# Antibody Fv substitutions against a tyrosine phosphatase domain

The binder covers a helix, a neighboring strand and adjoining loops of its target, a eukaryotic tyrosine-specific protein phosphatase domain-containing protein. All structures and binding effects described here are computed rather than measured, and may be mistaken.

Target: LVPPLRFAMVEEGIYRGAYPSLINLRFLARLRLKTVISLLPEPPSADLVRWCEEEGIALHAEVVAPFREEVVLSHEKVNALLSRLVALDAGPVYLHCLDGVCVTGTVVLCLRKLQRWAATAAAAEYSRFA

Starting Fv: VH: QVQLVQSGAEVKKPGSSVKVSCKAFGGTLDDLAISWVRQAPGQGLEWMGRILPLVDDTNYAQKFQGRVTLIADKSTNTAYMELSSLRSEDTAVYYCAGRDISTRPWNIDIWGQGTMVTVSS VL: DIQMTQSPSSLSASVGDRVTITCRASQGIKDNLAWYQQKPEKAPKSLIYAASSLQSGVPSRFSGSGSGTDFTLTISSLQPEDFATYYCQQEYKGLYTFGGGTKVEIK

In silico complex, binder last:
Amino acid sequence: LVPPLRFAMVEEGIYRGAYPSLINLRFLARLRLKTVISLLPEPPSADLVRWCEEEGIALHAEVVAPFREEVVLSHEKVNALLSRLVALDAGPVYLHCLDGVCVTGTVVLCLRKLQRWAATAAAAEYSRFA
Amino acid sequence: QVQLVQSGAEVKKPGSSVKVSCKAFGGTLDDLAISWVRQAPGQGLEWMGRILPLVDDTNYAQKFQGRVTLIADKSTNTAYMELSSLRSEDTAVYYCAGRDISTRPWNIDIWGQGTMVTVSS
Amino acid sequence: DIQMTQSPSSLSASVGDRVTITCRASQGIKDNLAWYQQKPEKAPKSLIYAASSLQSGVPSRFSGSGSGTDFTLTISSLQPEDFATYYCQQEYKGLYTFGGGTKVEIK
């Protein structure tokens, strides 16, 4: 089974990675996901949306501009995403963007801030995938 | 909180087509899977097909393949069902039904009010 | 397409009775089974999703069970408002087939 690029467990019930290809879907199926959060410049592919619908996986698609110098996410969007990630009935969750680095990493950084991690620890986690 | 409102009753002649609309209020079609279900007088529910408006993906029941077309117009937040080559046995109430694919619980209870389509000479 | 066989097609019961309705799928559908209630002249209302999960606002006297091919809807103590027609629907692989329905009538 082939995991998505930059796949990792953020914590129990929360996974991260790049945009999954069809070959990755067999791997993701074994996680028994309840939610996929897609942070992409365009809506996810029909293949991913159909797979989620067929597997009974909730798909939250958020349009996020491609990374350039900074990730563009409003405070409202970040708060909504964090609320989905920590909801009691959300998980297991797969959180992804295109490459699994900047956009995904920024959301994880915001999660660690919410959890009161030391800034150096959160930054080290982010850098692991850069 | 999402509501689906359908177009009014129609009377059609055999051989013609009908296009029933289903407009979403209080939410976006992109968050829904829209099914079309019909019910002939005194009969059970019959699933016709489903569209995923976010990606414009369709699945049709084998019985209706070739006669039904499902459409989503994001600009007007409206789904459409078009049924061609109408026959008298197509006389039924037609429902659109929405499932919120973006949140849990899956299988949200969002039904339109129904549209009576009568096919008669 | 997956066929759904629902039984019985009708039943008569009294207020307070325990009512059991079954559905069988022609192939395995895991827990992708929903139950609906329909009253005359009205759109169906969702009761149960994912075979056993109660939809918001549905009384706890309704319950669902089963997985794979065999599924059951149970009403533990029938109330006057429960006289209606009930449908199962499979939701596996993007195909949403209904069962034939079960009409629950007052005895």

Numbering is sequential along each chain, and HC and LC mark the binder's heavy and light chains. Initially, CDR-H2 lies against the target helix at A46, V49, R50 and E53, while CDR-H3 follows the target strand around L59. CDR-L3 reaches target E53 and E55. Each mutant is made from, and compared with, the incumbent, the best design so far.

## 1. HC R50S

Here HC R50S is examined, replacing a CDR-H2 arginine that forms a salt bridge with target E53. Predicted binding is greatly diminished, and the starting design remains the incumbent. The mutant cannot be placed reliably on the target, plausibly because serine has neither the reach nor the charge of arginine.

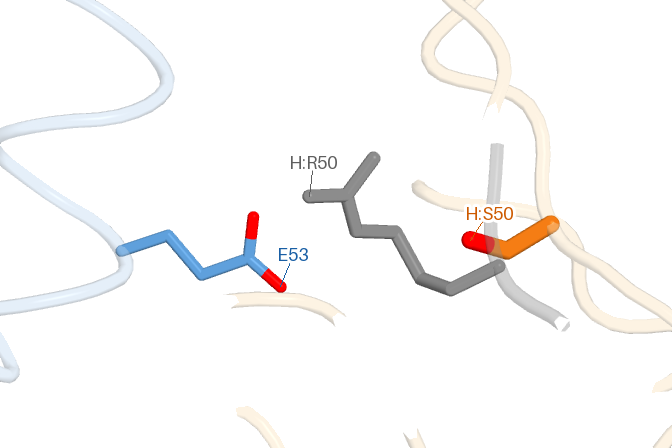
HC R50S near target E53, with the old side chain gray, the new one orange and target residues blue. Only one of the repeated predictions is pictured each time, with dashes for its possible hydrogen bonds; the text follows the consensus of the predictions, so the two can differ.

## 2. HC D30S

HC D30, in CDR-H1, has no persistent target contact. As a result of HC D30S, predicted affinity increases, and the mutant becomes the incumbent. Serine makes no lasting contact either, and the salt bridge from LC K93 to target E55 disappears, so the contacts do not explain the gain.

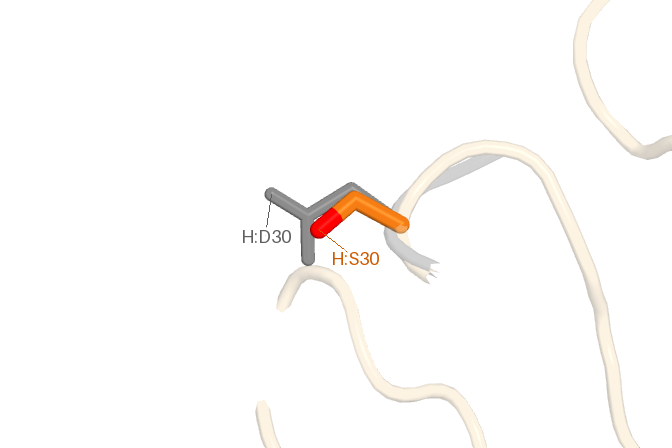
HC D30S, with no target residue close enough to draw.

## 3. HC S102T, HC W106R and LC N32D

In CDR-H3, HC S102 has a backbone hydrogen bond to target R84, and HC W106 rests against target G56. LC N32, in CDR-L1, has no stable contact. When HC S102T, HC W106R and LC N32D are introduced, modelled binding improves, and all three are carried forward.

HC T102 now makes its backbone hydrogen bond to target H60 and leans against that residue, perhaps helped by its added methyl group. The other new residues make no steady contact, and HC R50 loses its bridge to target E53. No single substitution can be credited.

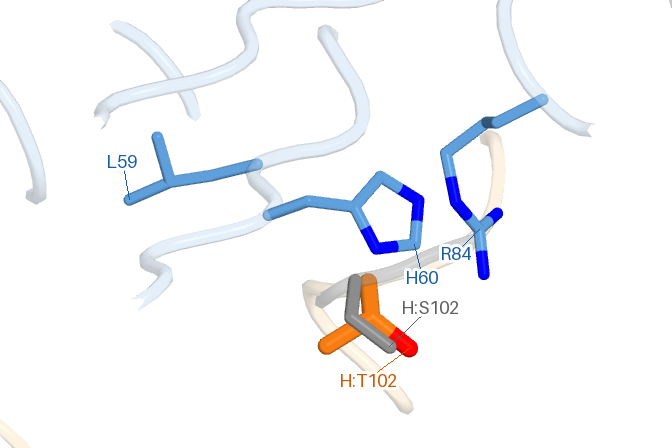
HC S102T with target L59, H60 and R84.

## 4. HC T102L and HC R106E

Here HC T102L and HC R106E are examined, changing the threonine against target H60 and an arginine without a settled partner. Predicted binding is sharply diminished, and both are discarded.

Leucine keeps the H60 contacts, and the glutamate finds no partner. HC R104 shifts from target K34 to E53 and G56. A negative charge near the target's E53–E55 stretch may be unfavorable, although leucine could also contribute.

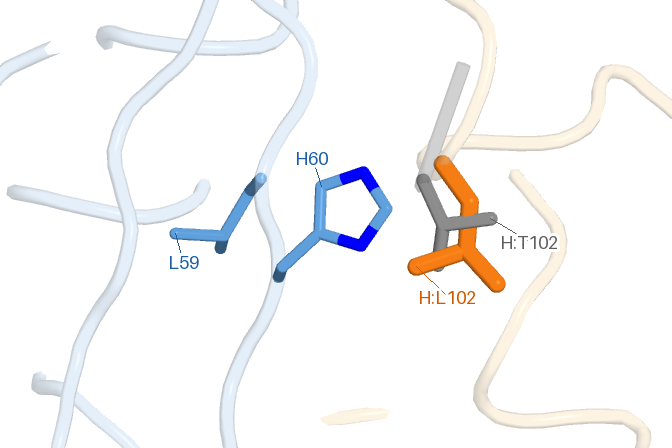
HC T102L with target L59 and H60.

## 5. HC D109S

HC D109, in CDR-H3, does not consistently touch the target. With HC D109S, predicted affinity holds, and the incumbent stays. Serine is similarly unengaged. The bridge from LC K93 to target E55 returns without evident benefit.

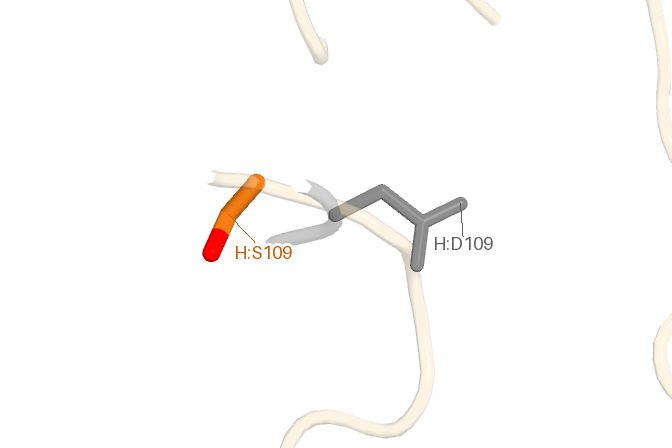
HC D109S, with no target residue within drawing range.

## 6. HC P105A

HC P105, also in CDR-H3, lacks a stable target contact. When HC P105A is introduced, computed binding declines, and proline is retained. Alanine gains no contact, leaving the loss unexplained at the interface. Removing the proline ring may loosen this version of the loop.

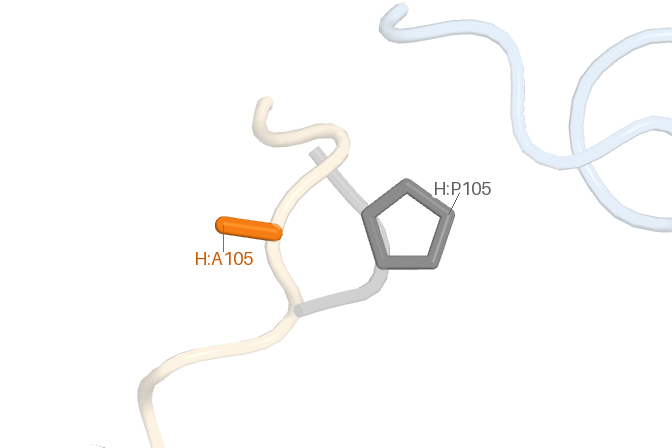
HC P105A, with the old binder overlaid on the new pose and no target residue close enough to draw.

## 7. HC R104I and HC P105H

Here HC R104I and HC P105H are examined, replacing a CDR-H3 arginine lying against target K34 and the unengaged proline beside it. Predicted binding is essentially unaffected, and neither is kept. Isoleucine contacts target K34 and D89, while histidine grazes D89. Neither original side chain appears indispensable, though opposing effects could cancel.

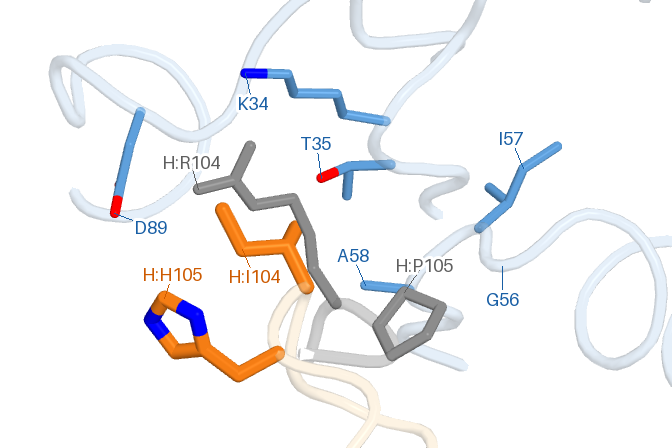
HC R104I and HC P105H with target K34, T35, G56, I57, A58 and D89.

## 8. HC L52F, HC R104N and LC E91Y

HC L52, in CDR-H2, touches target V49, R50 and E53, and HC R104 touches target K34. LC E91, in CDR-L3, has no lasting contact. As a result of HC L52F, HC R104N and LC E91Y, expected affinity increases, giving a new incumbent.

Phenylalanine covers target V49 and E53, while tyrosine stays unengaged. Asparagine keeps the K34 contact and hydrogen-bonds to the target backbone at K34 and G56, a role suited to its short, neutral amide. HC L54, HC D57 and HC R106 gain packing with target P44, R50 and E53, respectively. The fit appears closer, but the individual contributions are unresolved.

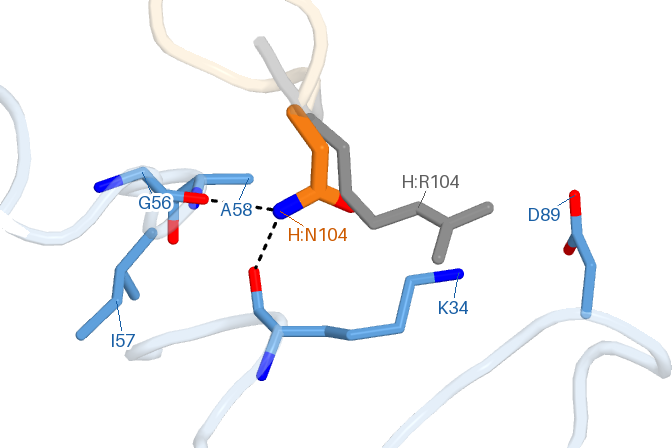
HC R104N with target K34, G56, I57, A58 and D89.

## 9. HC R50G, HC T102D and HC R106V

HC R50 now only brushes target E53, and HC T102 lies against target H60. HC R106 contacts target E53 and G56 and hydrogen-bonds to the E53 backbone. When HC R50G, HC T102D and HC R106V are introduced, predicted binding declines steeply, and the incumbent stands.

No dependable binding arrangement emerges. Removing two arginines and adding an aspartate probably suits this acidic surface poorly, and valine cannot supply a side-chain hydrogen bond.

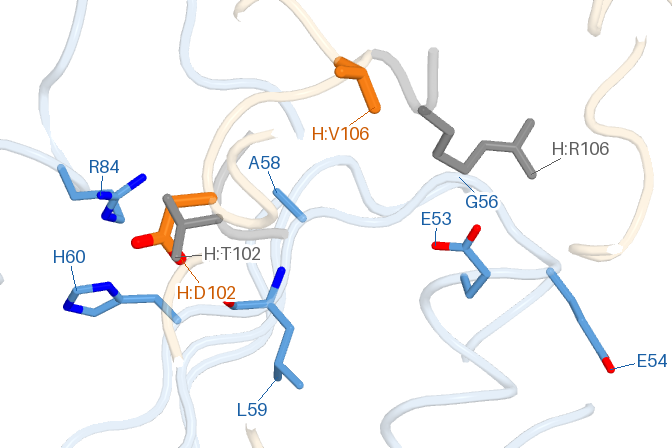
HC R106V and HC T102D overlaid on the earlier design's pose, with target E53, E54, G56, A58, L59, H60 and R84.

## 10. HC T58P and HC T102Q

Here HC T58P and HC T102Q are examined. HC T58, in CDR-H2, has a backbone hydrogen bond to target R50, and HC T102 contacts target H60. Modelled binding is about the same, so neither is adopted. Proline makes only glancing contact with target R50, while glutamine touches and hydrogen-bonds to H60. The new bond may offset the lost one, or both may matter little.

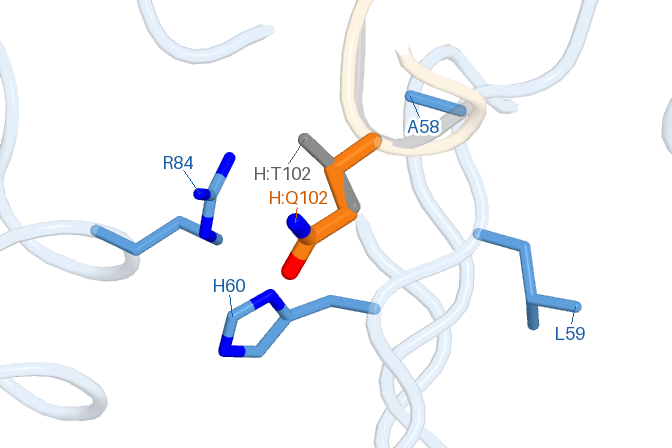
HC T102Q with target A58, L59, H60 and R84.

## 11. HC L54E, HC D57E and HC T103R

In CDR-H2, HC L54 sits against target P43 and P44, while HC D57 touches target A46 and forms a salt bridge with target R50. HC T103, in CDR-H3, skims target A58. As a result of HC L54E, HC D57E and HC T103R, predicted affinity falls heavily, and all are dropped.

The model finds no trustworthy placement. A carboxylate against nonpolar proline rings is a plausible cause, but the longer acid or the bulky arginine could also disturb the fit.

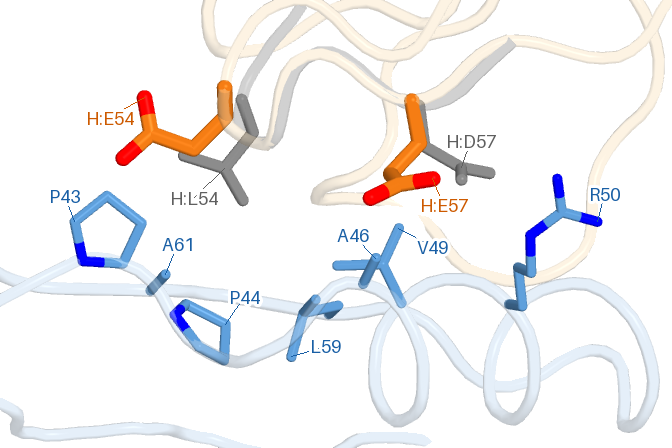
HC L54E and HC D57E overlaid on the earlier design's pose, with target P43, P44, A46, V49, R50, L59 and A61.

## 12. HC F52M, HC L54I and HC R99M

HC F52 contacts target V49 and E53, HC L54 meets target P43 and P44, and HC R99, in CDR-H3, forms a salt bridge with E53. When HC F52M, HC L54I and HC R99M are introduced, computed binding declines, leaving the incumbent in place.

HC M52 touches target V49, R50 and E53, and isoleucine leaves the prolines for V49. HC M99 touches E53 without pairing with its charge, though HC R50 resumes its bridge. HC P105 gains contact with target G56 and I57, but HC N104 releases target K34 and HC D57 loses packing with target R50. The losses apparently outweigh the gains.

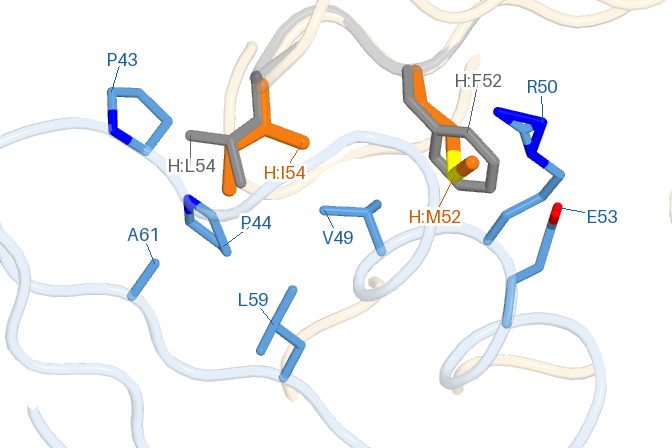
HC L54I and HC F52M with target P43, P44, V49, R50, E53, L59 and A61.

## 13. HC P105A and HC I108L

Here HC P105A and HC I108L are examined, at CDR-H3 positions without persistent target contacts. Predicted binding is enhanced, and the mutant becomes the incumbent. Neither new residue engages the target, so contacts offer no explanation. HC P105A alone was unfavorable in mutant 6, suggesting that HC I108L or the substitutions adopted since then alter the loop's preferences.

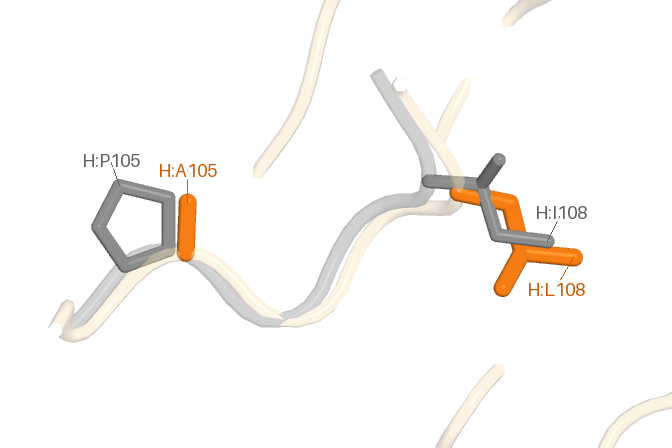
HC P105A and HC I108L, with no target residue near enough to draw.

## 14. HC R50N, HC L54M and LC K93R

HC R50 lightly touches target E53, HC L54 contacts target P43 and P44, and LC K93 bridges to target E55. As a result of HC R50N, HC L54M and LC K93R, predicted affinity decreases, and none is kept.

Asparagine has no stable contact, methionine keeps the prolines and adds target A61, and LC R93 pairs with target E54 instead. HC D57 loses packing with target R50. Losing the charge at HC R50 would fit mutants 1 and 9, but that effect is not isolated here.

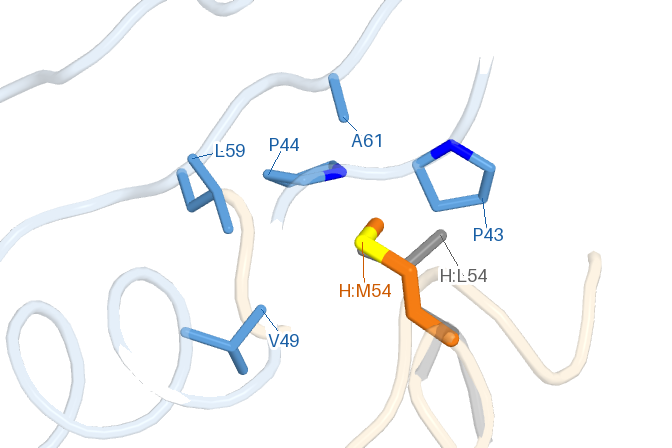
HC L54M with target P43, P44, V49, L59 and A61.

## Final design and target preferences

Mutant 13 is the best overall, with far better predicted binding than the start and a confidently modelled interface. It carries HC D30S, L52F, S102T, R104N, P105A, W106R and I108L, together with LC N32D and E91Y.

Final Fv: VH: QVQLVQSGAEVKKPGSSVKVSCKAFGGTLSDLAISWVRQAPGQGLEWMGRIFPLVDDTNYAQKFQGRVTLIADKSTNTAYMELSSLRSEDTAVYYCAGRDITTNARNLDIWGQGTMVTVSS VL: DIQMTQSPSSLSASVGDRVTITCRASQGIKDDLAWYQQKPEKAPKSLIYAASSLQSGVPSRFSGSGSGTDFTLTISSLQPEDFATYYCQQYYKGLYTFGGGTKVEIK

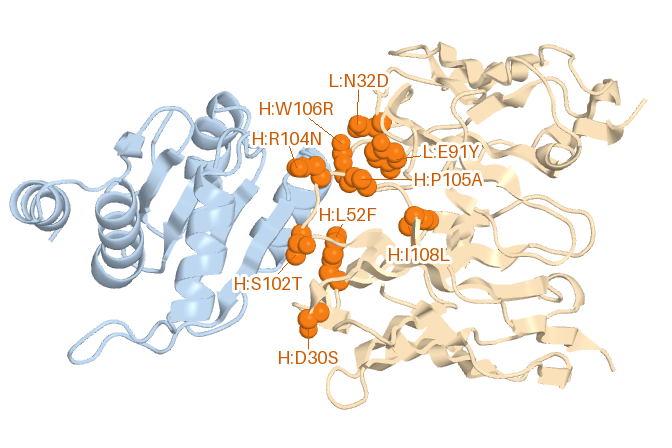
The final complex, with the target pale blue, the binder pale orange and side chains that differ from the start as orange spheres.

The predictions favor hydrophobic CDR-H2 side chains, HC F52, L54 and V55, over target P43, P44, A46 and V49, with HC D57 paired to target R50. The acidic E53–E55 stretch suits positive charges and hydrogen-bond donors, supplied by HC R99, HC R106, LC K93 and LC Y96. Arginine is also favored at HC position 50, even without a persistent salt bridge, since every mutant replacing it has weaker predicted binding.

Along the strand, HC I101 pairs backbone to backbone with target L59, and a neutral polar residue at HC position 102 suits target H60. The amide of HC N104 complements the target backbone at K34 and G56.

The predictions disfavor removing the arginines around target E53, adding acids at HC positions 102 or 106, and placing charge against the target prolines, although most of this evidence comes from combined substitutions.